The target is the intracellular proteinase inhibitor BsuPI domain-containing protein from Bacillaceae.

Target sequence: MNKLKRIPWLFLLAVTLFTLASCGTSDVDSSTGSQEYKISTQLNVLADGEASFIIINGAEKEAVLTMSSGQQIEFQLLNEAKEVIYTYSANKMFVQEIQEKKLQPGEKLAIPLNLQEELAGVPAGSYKLIVWSTADGLENLKVETNYEWAGESISGATGKLVVESQEVTYVGQIDLHSIEVKNLDGATEAMRLSEVAIPFFEGLEEGKQILVEYVVENEQKVIQFTRLVE

Starting minibinder sequence: QLRMYDRFIEILDRLIRSLGPRDRRYVRRLKGTLESIYDQWRRKARSRRQRRRFRRKMRKVIELFIDALEEYLREQGLDVTIYADQ

This is the structural model for those sequences.
Amino acid sequence: MNKLKRIPWLFLLAVTLFTLASCGTSDVDSSTGSQEYKISTQLNVLADGEASFIIINGAEKEAVLTMSSGQQIEFQLLNEAKEVIYTYSANKMFVQEIQEKKLQPGEKLAIPLNLQEELAGVPAGSYKLIVWSTADGLENLKVETNYEWAGESISGATGKLVVESQEVTYVGQIDLHSIEVKNLDGATEAMRLSEVAIPFFEGLEEGKQILVEYVVENEQKVIQFTRLVE
Amino acid sequence: QLRMYDRFIEILDRLIRSLGPRDRRYVRRLKGTLESIYDQWRRKARSRRQRRRFRRKMRKVIELFIDALEEYLREQGLDVTIYADQ
């Protein structure tokens, strides 16, 4: 009796029995013609906005996970219109070294994800959160879940403020409290300036790429914080 | 060299180390905006007259940022007064 083999199967019986129901215990010569390995993934969203993306080796053989860089996961948020509004890797740097992770049979790799920190500046709302591993061959093992993001409010004098961010090209100043920018799609729009944002634009060259962080007040974007991208 | 700026940056750095995560993020973002203004204006101040104007204008900006920070902290229940070298 193999307690280790029975324990993993029994432990998963109530939750993931059918995901591991392809019992590869039939001994096919060189184990070819059944599944090469049974990698599964799941996402645990914990209290306080912590999350853990878990890769599980459900096979009876060692699995080698190969990543082309220090990036181990990717995630995106989709709005109700199914538009991608956030991509985890978009403004991150990763070491450019191949990484390998070996998982013994039944072993798990837990990759922590701090959603509270990562989603700063994303508007409060209902999203679809999609997470997957960057490991070779695992791109199709995406976990999708509905995710309610409460937003990170930067306090104003009254009520909760939702801060959004946007990369734009600076076109020019309309007046003391307003600028014109060009979006990534090439459209222009006006944004208003908070008092602390005003000095940033004094003498700023047209055409500069900037990151603006704004709130929406009376259907107008009001820049709270800004920095140069280039 | 503007001592008021350096002192205020030190105050911001101390706040970042001592505040909770939400307030720390606010102070970091405020600091980032101020640093970007300072760096842009400093690079453009080449003559003696331009450096004098730069210092004068930057002191006013720092006062504006102090006021914004004090208001934010008061809303978070911290009644502080921030002094930077004049």
């Amino acid at each position: 009796m193999n307690k280790l083999k029975r324990i993993p199967w029994l432990f998963l019986l109530a939750v993931t029995l059918f995901t591991l129901a392809s019992c590869g215990t039939s001994d096919v010569d060189s184990s070819t013609g059944s599944q090469e390995y049974k990698i599964s993934t799941q996402l645990n969203v914990l209290a306080d906005g912590e999350a853990s993306f878990i890769i599980i080796n459900g096979a009876e053989k060692e699995a080698v996970l190969t990543m082309s860089s220090g990036q181990q996961i990717e995630f995106q948020l989709l709005n109700e219109a199914k538009e991608v509004i956030y991509t985890y890797s978009a403004n991150k740097m990763f070491v450019q070294e191949i990484q390998e992770k070996k998982l013994q049979p039944g072993e798990k790799l837990a990759i922590p994800l701090n959603l509270q920190e990562e989603l700063a500046g994303v508007p409060a709302g209902s999203y679809k959160l999609i997470v997957w591993s960057t490991a070779d061959g695992l791109e199709n093992l995406k976990v999708e879940t509905n995710y309610e993001w409460a937003g990170e409010s930067i306090s104003g004098a009254t009520g909760k403020l939702v801060v959004e961010s946007q990369e734009v090209t600076y076109v020019g100043q309309i007046d003391l409290h307003s600028i014109e920018v060009k979006n990534l799609d090439g459209a222009t729009e006006a944004m208003r300036l908070s008092e602390v944002a005003i000095p940033f634009f004094e003498g700023l060259e047209e055409g500069k790429q900037i990151l603006v962080e704004y709130v929406v007040e009376n259907e107008q974007k009001v820049i709270q914080f800004t920095r140069l991208v280039e | 060299q503007l001592r008021m700026y350096d002192r205020f940056i030190e105050i911001l750095d101390r706040l970042i180390r001592s505040l909770g995560p939400r307030d720390r993020r606010y102070v970091r973002r405020l600091k980032g905006t101020l640093e970007s203004i300072y760096d842009q204006w400093r690079r453009k101040a080449r003559s003696r007259r331009q450096r004098r104007r730069f210092r004068r204008k930057m002191r006013k900006v720092i006062e504006l940022f102090i006021d914004a920070l004090e208001e934010y902290l008061r809303e978070q229940g911290l009644d502080v007064t921030i002094y930077a070298d004049q």

All structures and effects on binding described here are computed, not measured.

The first mutant carries Ile37→Trp, in the binder's second helix, where isoleucine rests against target Pro199 and Phe200. Predicted affinity decreases sharply, and the starting design remains the template. No reliable pose emerges, perhaps because the indole is too bulky for this spot.

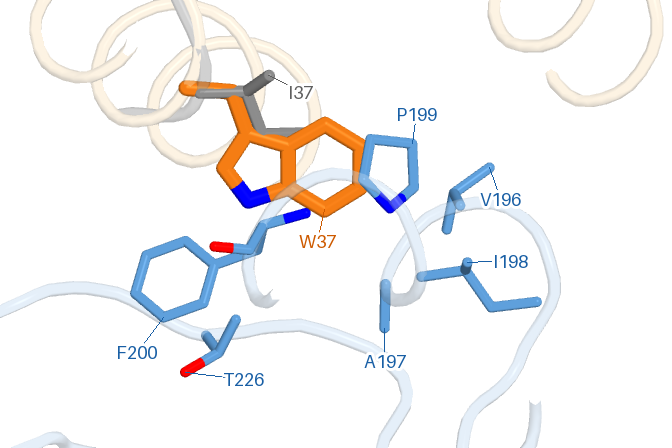
Ile37→Trp overlaid near target Pro199 and Phe200, with the old side chain gray, the new one orange and target residues blue. In every panel, a dashed line is a polar contact in that particular model; some don't hold up in repeat predictions, and the text doesn't count them.

The next mutant combines Thr33→Asp + Ser36→Val + Gln40→Trp along the same helix. Thr33 hydrogen-bonds to the backbone of target Thr226, Ser36 lies against target Phe200, and Gln40 meets both Phe200 and Leu228. Predicted binding is much weaker, and the edits are dropped. The complex cannot be modelled with confidence; a lost hydrogen bond or crowding around Phe200 could be responsible.

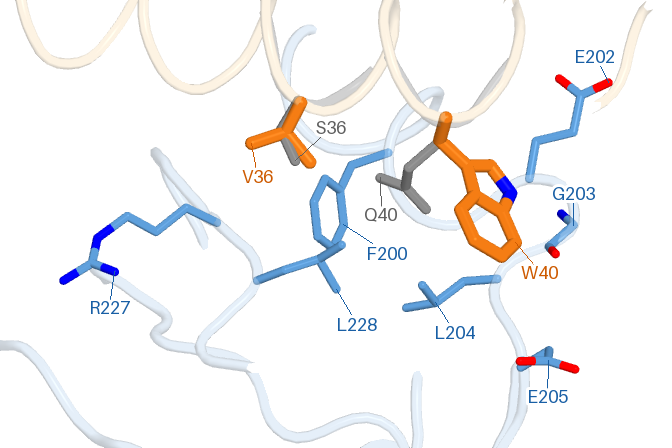
Gln40→Trp and Ser36→Val overlaid near target Phe200 and Leu228.

Glu75→Ser replaces a third-helix residue that has no steady contact with the target. It is predicted to improve binding, and this mutant becomes the template. The serine only grazes target Gly156, while the pose shifts and binder Gln40 leaves target Phe200. These contacts do not explain the gain.

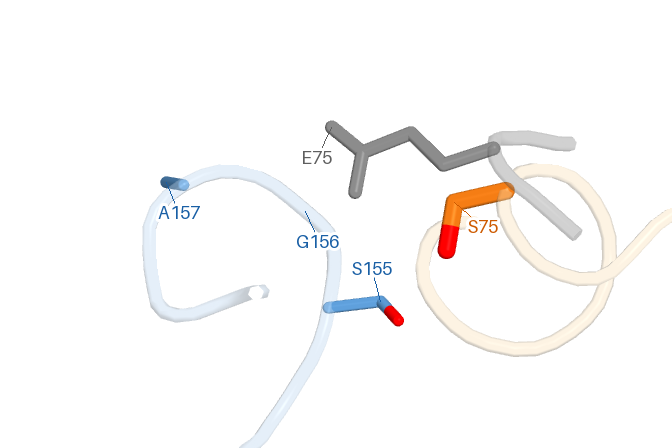
Glu75→Ser beside target Ser155, Gly156 and Ala157.

Arg25→Gln + Lys57→Asn removes two positive charges. In the template, Arg25 lies against target Ala120 and forms a salt bridge with Glu152, while Lys57 pairs with target Glu202. Predicted affinity decreases steeply, so the template stands. No dependable pose is found, possibly because neutral amides offer less attraction to these acidic residues.

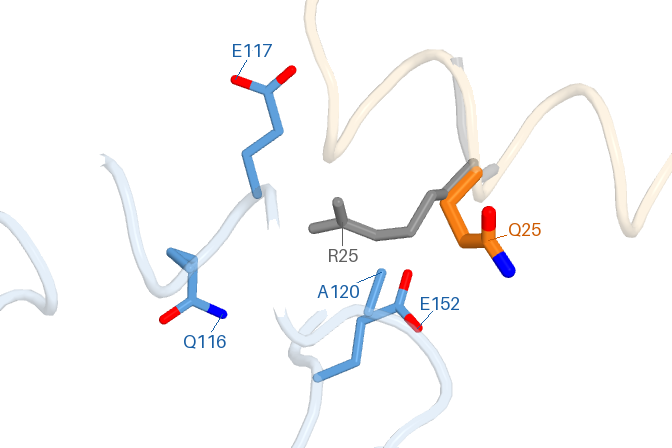
Arg25→Gln overlaid near target Ala120 and Glu152.

Ile37→Thr puts a smaller, more polar residue where isoleucine contacts target Pro199 and Phe200. The edit is predicted to impair binding severely and is set aside. The binder has no well-defined placement, which suggests that, with its present neighbours, position 37 supplies nonpolar contact that is hard to spare.

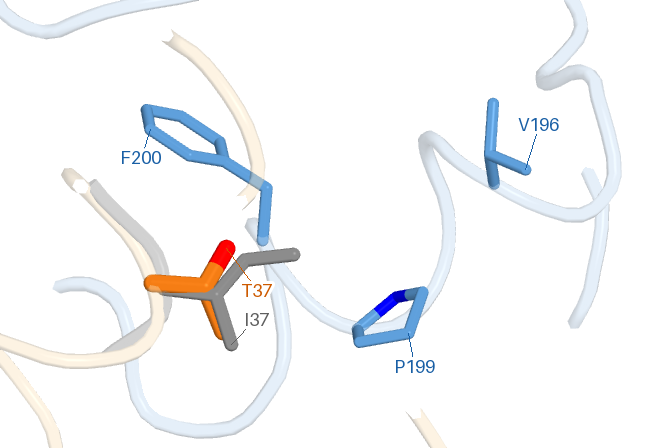
Ile37→Thr overlaid near target Val196, Pro199 and Phe200.

In Arg22→Glu + Ser36→Asp + Gln50→Glu, the original Arg22 brushes target Ser155, Ser36 rests on target Phe200, and Gln50 has no lasting partner. Predicted binding is essentially unchanged, and the template is retained. In a shifted pose, Asp36 keeps the Phe200 contact, forms a salt bridge with target Arg227 and hydrogen-bonds to the Leu228 backbone. The backbone of binder Gly32 also bonds to Arg227, and Glu22 meets target Lys160, while Glu50 stays free. Binder Arg25 and Arg29 lose their salt bridges to target Glu152, so gains and losses may cancel.

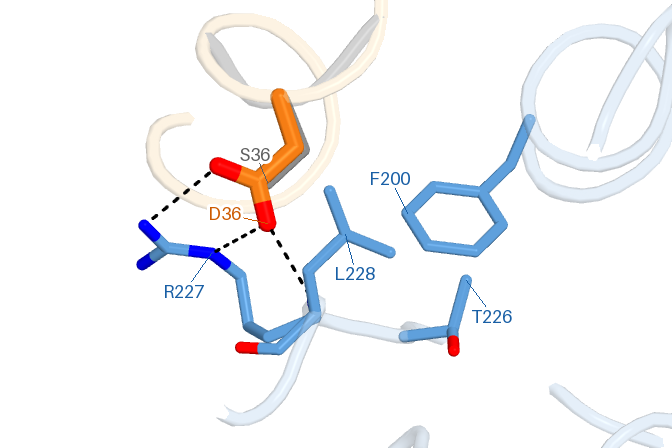
Ser36→Asp by target Phe200, Arg227 and Leu228, with the old binder laid onto the new pose.

The following mutant is Ser18→Arg + Arg29→Ser + Ser36→Asp. Ser18, in the first helix, has no steady partner; Arg29 forms salt bridges with target Glu152 and Glu213 and lies on Phe225; Ser36 touches target Phe200. Predicted affinity increases, and all three edits enter the template. Arg18 makes no lasting contact, whereas Ser29 hydrogen-bonds to Glu213 and still meets Phe225. Asp36 and binder Gly32 again engage target Arg227, with Asp36 also bonding to the Leu228 backbone. Binder Arg25 loses its bridge to Glu152, and binder Leu30 leaves target Val196. The new polar bonds plausibly outweigh these losses, although no edit can be credited alone.

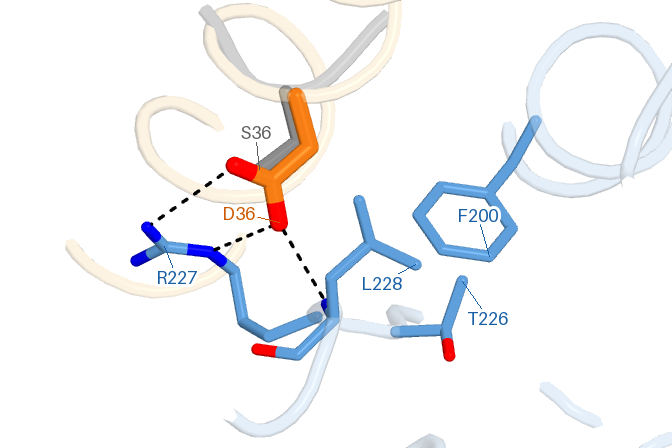
Ser36→Asp among target Phe200, Thr226, Arg227 and Leu228.

Ser29→Arg + Gln76→Arg replaces the serine that contacts target Glu213 and Phe225, along with a third-helix glutamine that skims target Gly156 and Thr158. Predicted binding is weaker, and neither edit is kept. As the pose shifts, Arg29 regains its salt bridge with Glu213 and binder Leu30 returns to target Val196, while Arg76 finds no stable partner. The contacts leave the decline unexplained, but a restored salt bridge evidently does not guarantee a gain.

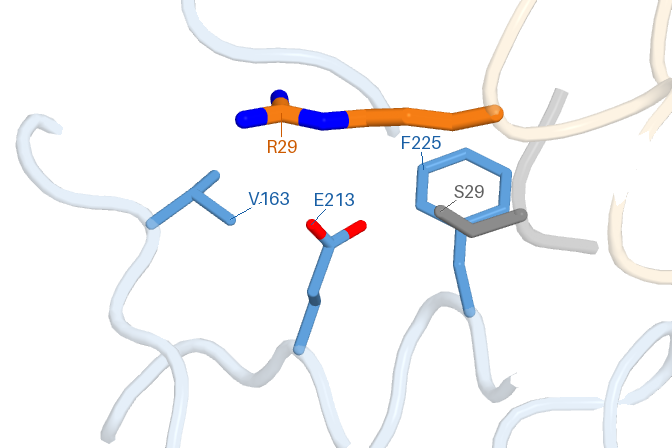
Ser29→Arg beside target Glu213 and Phe225.

Tyr26→Leu + Val61→Tyr + Gln76→Arg alters residues that respectively rest on target Phe225, rest on Pro199, and lightly touch Gly156 and Thr158. A large decrease in predicted affinity leaves the template in place. No trustworthy pose results. Losing the aromatic ring at 26 or forcing one in at 61 might disturb the fit.

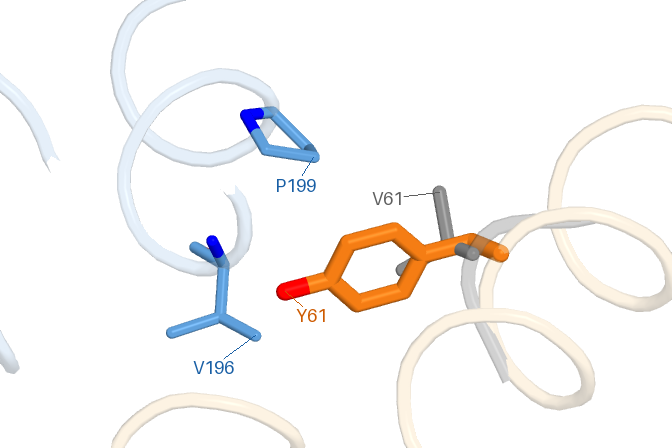
Val61→Tyr overlaid near target Val196 and Pro199.

Ser29→Asp + Phe65→Leu changes the hydrogen-bond partner of target Glu213 and a third-helix ring that contacts target Val196. The pair is predicted to impair binding greatly and is discarded. The binder's position becomes uncertain: aspartate may be repelled by Glu213, and leucine may cover Val196 less well.

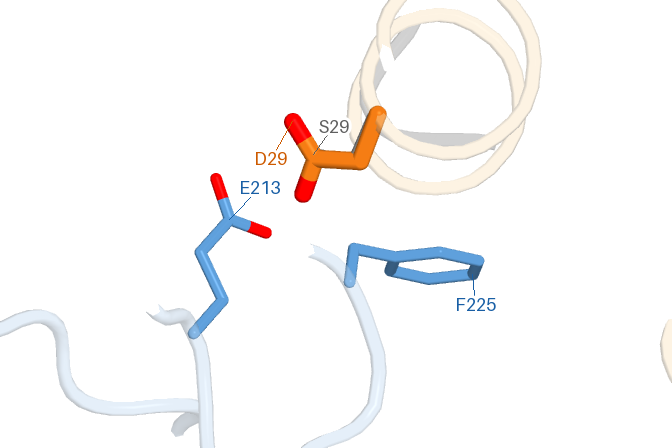
Ser29→Asp overlaid near target Glu213 and Phe225.

In Glu35→Asp + Leu78→Met, the original glutamate makes only slight contact with target Arg227, and the leucine, in a loop, has no steady target contact. Predicted binding is far weaker, so the template is unchanged. No convincing pose is obtained, a result these marginal contacts do not account for.

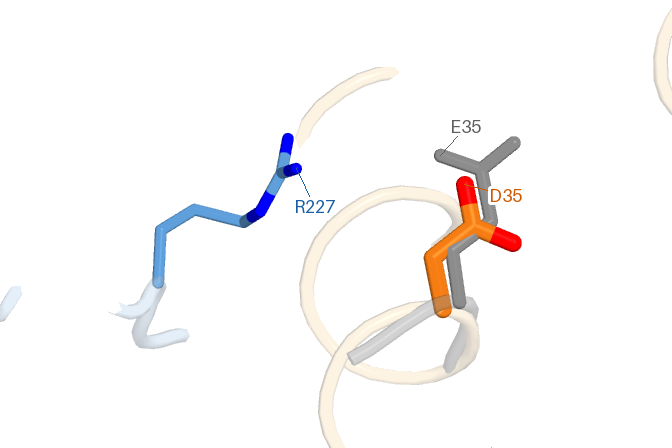
Glu35→Asp overlaid near target Arg227.

Asp36→Leu + Ala68→Gly replaces the aspartate that engages target Phe200, Arg227 and the Leu228 backbone, and an alanine that just reaches target Val196. Predicted affinity decreases markedly, and the mutant is not pursued. The complex has no reliable arrangement. Leucine cannot make the aspartate's polar bonds, and glycine may also loosen the third helix.

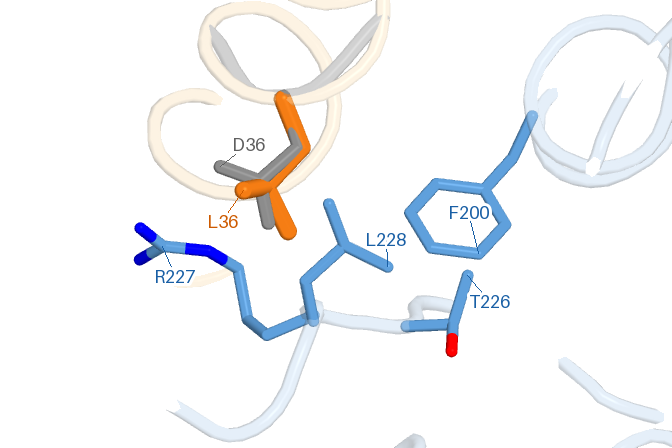
Asp36→Leu overlaid near target Phe200, Arg227 and Leu228.

Ile37→Thr + Gln40→Ile edits neighbouring turns of the second helix, where Ile37 contacts target Pro199 and Phe200 and Gln40 contacts target Leu228. Predicted binding is much stronger, making this the new template. In the shifted pose, Thr37 keeps the same partners, and Ile40 nestles among target Phe200, Gly203, Leu204 and Leu228. Binder Leu30 regains target Val196, binder Trp41 hydrogen-bonds to the target Pro199 backbone, and binder Lys44 meets target Gly203. Because Ile37→Thr alone was strongly unfavorable in an earlier template, its effect seems to depend on context. Ile40 probably supplies compensating nonpolar contact, although it is never tested alone.

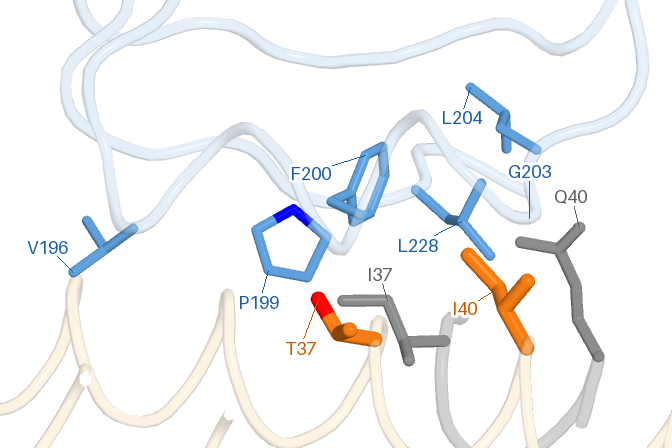
Gln40→Ile and Ile37→Thr against target Pro199, Phe200, Gly203, Leu204 and Leu228.

Leu64→Ile moves the branch point of a third-helix side chain lying on target Glu195 and Val196. Predicted affinity is about the same, and the template keeps leucine. The pose shifts and Ile64 retains only Glu195, suggesting that this position's contact with Val196 is dispensable.

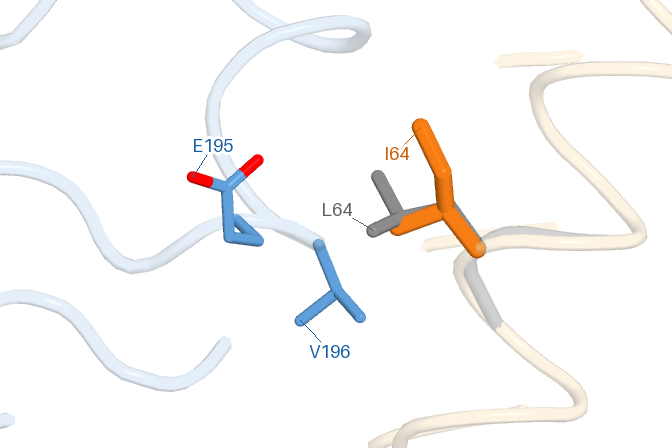
Leu64→Ile by target Glu195 and Val196, with the old binder laid onto the new pose.

Ser29→Val removes the hydroxyl that bonds to target Glu213 from a residue that also touches Phe225. The edit is predicted to impair binding, so serine stays. Valine keeps the Phe225 contact but cannot form the hydrogen bond, which is the likely cost. In the shifted pose, binder Arg25 pairs with Glu213, binder Leu64 reaches target Pro199, and binder Trp41 trades Pro199 packing for target Gly203, apparently without making up the loss.

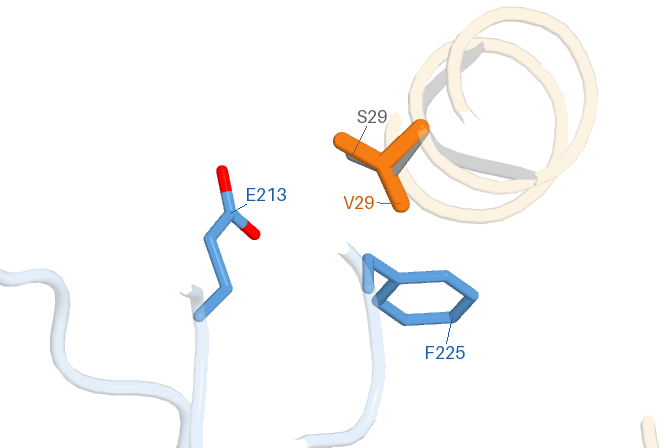
Ser29→Val by target Glu213 and Phe225, with the old binder laid onto the new pose.

Trp41→Tyr shrinks an aromatic residue that lies against target Pro199 and Glu202 and hydrogen-bonds to the Pro199 backbone. Predicted binding hardly changes, and tryptophan is retained. Tyr41 bonds to the backbones of target Pro199 and Gly203 and rests on Gly203. With the accompanying shift, binder Lys44 leaves Gly203 and binder Leu64 meets Pro199. Either ring appears to serve, perhaps because both can donate a hydrogen bond.

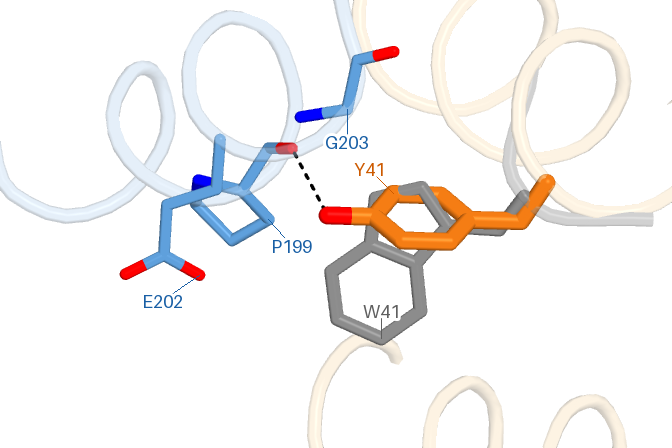
Trp41→Tyr beside target Pro199, Glu202 and Gly203.

Tyr26→Leu + Ile40→Val + Phe65→Gln replaces the ring on target Phe225, the isoleucine among Phe200, Gly203, Leu204 and Leu228, and the ring on Val196. Predicted affinity decreases heavily, and the edits are rejected. No credible pose remains. Each edit trims nonpolar surface, so their combined effect may be to blame.

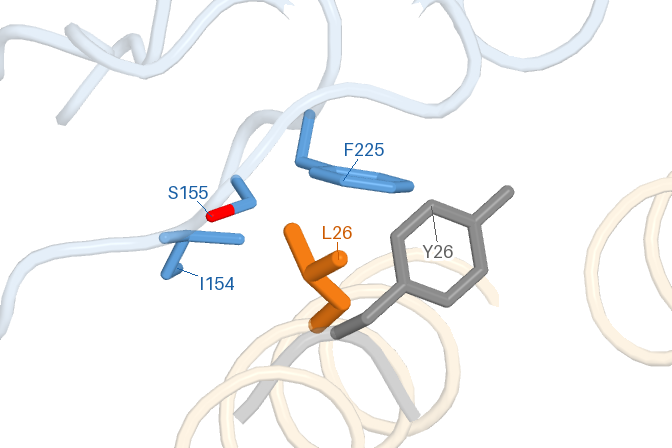
Tyr26→Leu overlaid near target Ile154, Ser155 and Phe225.

The best design overall is therefore the template that carries Ser18→Arg + Arg29→Ser + Ser36→Asp + Ile37→Thr + Gln40→Ile + Glu75→Ser. Its interface is modelled with confidence, and its predicted binding is much stronger than that of the starting design.

Final sequence: QLRMYDRFIEILDRLIRRLGPRDRRYVRSLKGTLEDTYDIWRRKARSRRQRRRFRRKMRKVIELFIDALEEYLRSQGLDVTIYADQ

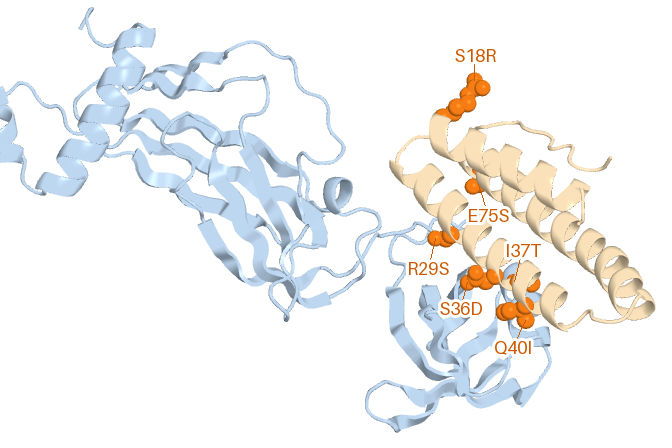
The final complex, with the target pale blue, the binder pale orange and side chains that differ from the start as orange spheres.

The predictions favor a binder that covers the target's nonpolar patch and makes polar bonds along the adjacent strands. In the second helix, Tyr26 and Leu30 cover target Phe225, isoleucine at 40 fills the space between target Phe200, Leu204 and Leu228, and tryptophan or tyrosine at 41 bonds to the target Pro199 backbone. Threonine at 37 is favored only in the design that also has Ile40. From the third helix, Val61, leucine or isoleucine at 64, and Phe65 lie against the target helix spanning Glu195 to Pro199. The favored polar residues are short: serine at 29 for target Glu213, threonine at 33 for the Thr226 backbone, and aspartate at 36 for Arg227 and the Leu228 backbone. Serine at 75 is also preferred, for unclear reasons.

The predictions disfavor tryptophan at 37 and valine at 29. On the weaker evidence of combined edits, they also argue against an acid at 29, nonpolar residues at 36, large rings at 40 or 61, loss of the rings at 26 and 65, and removing the charges at 25 and 57 together.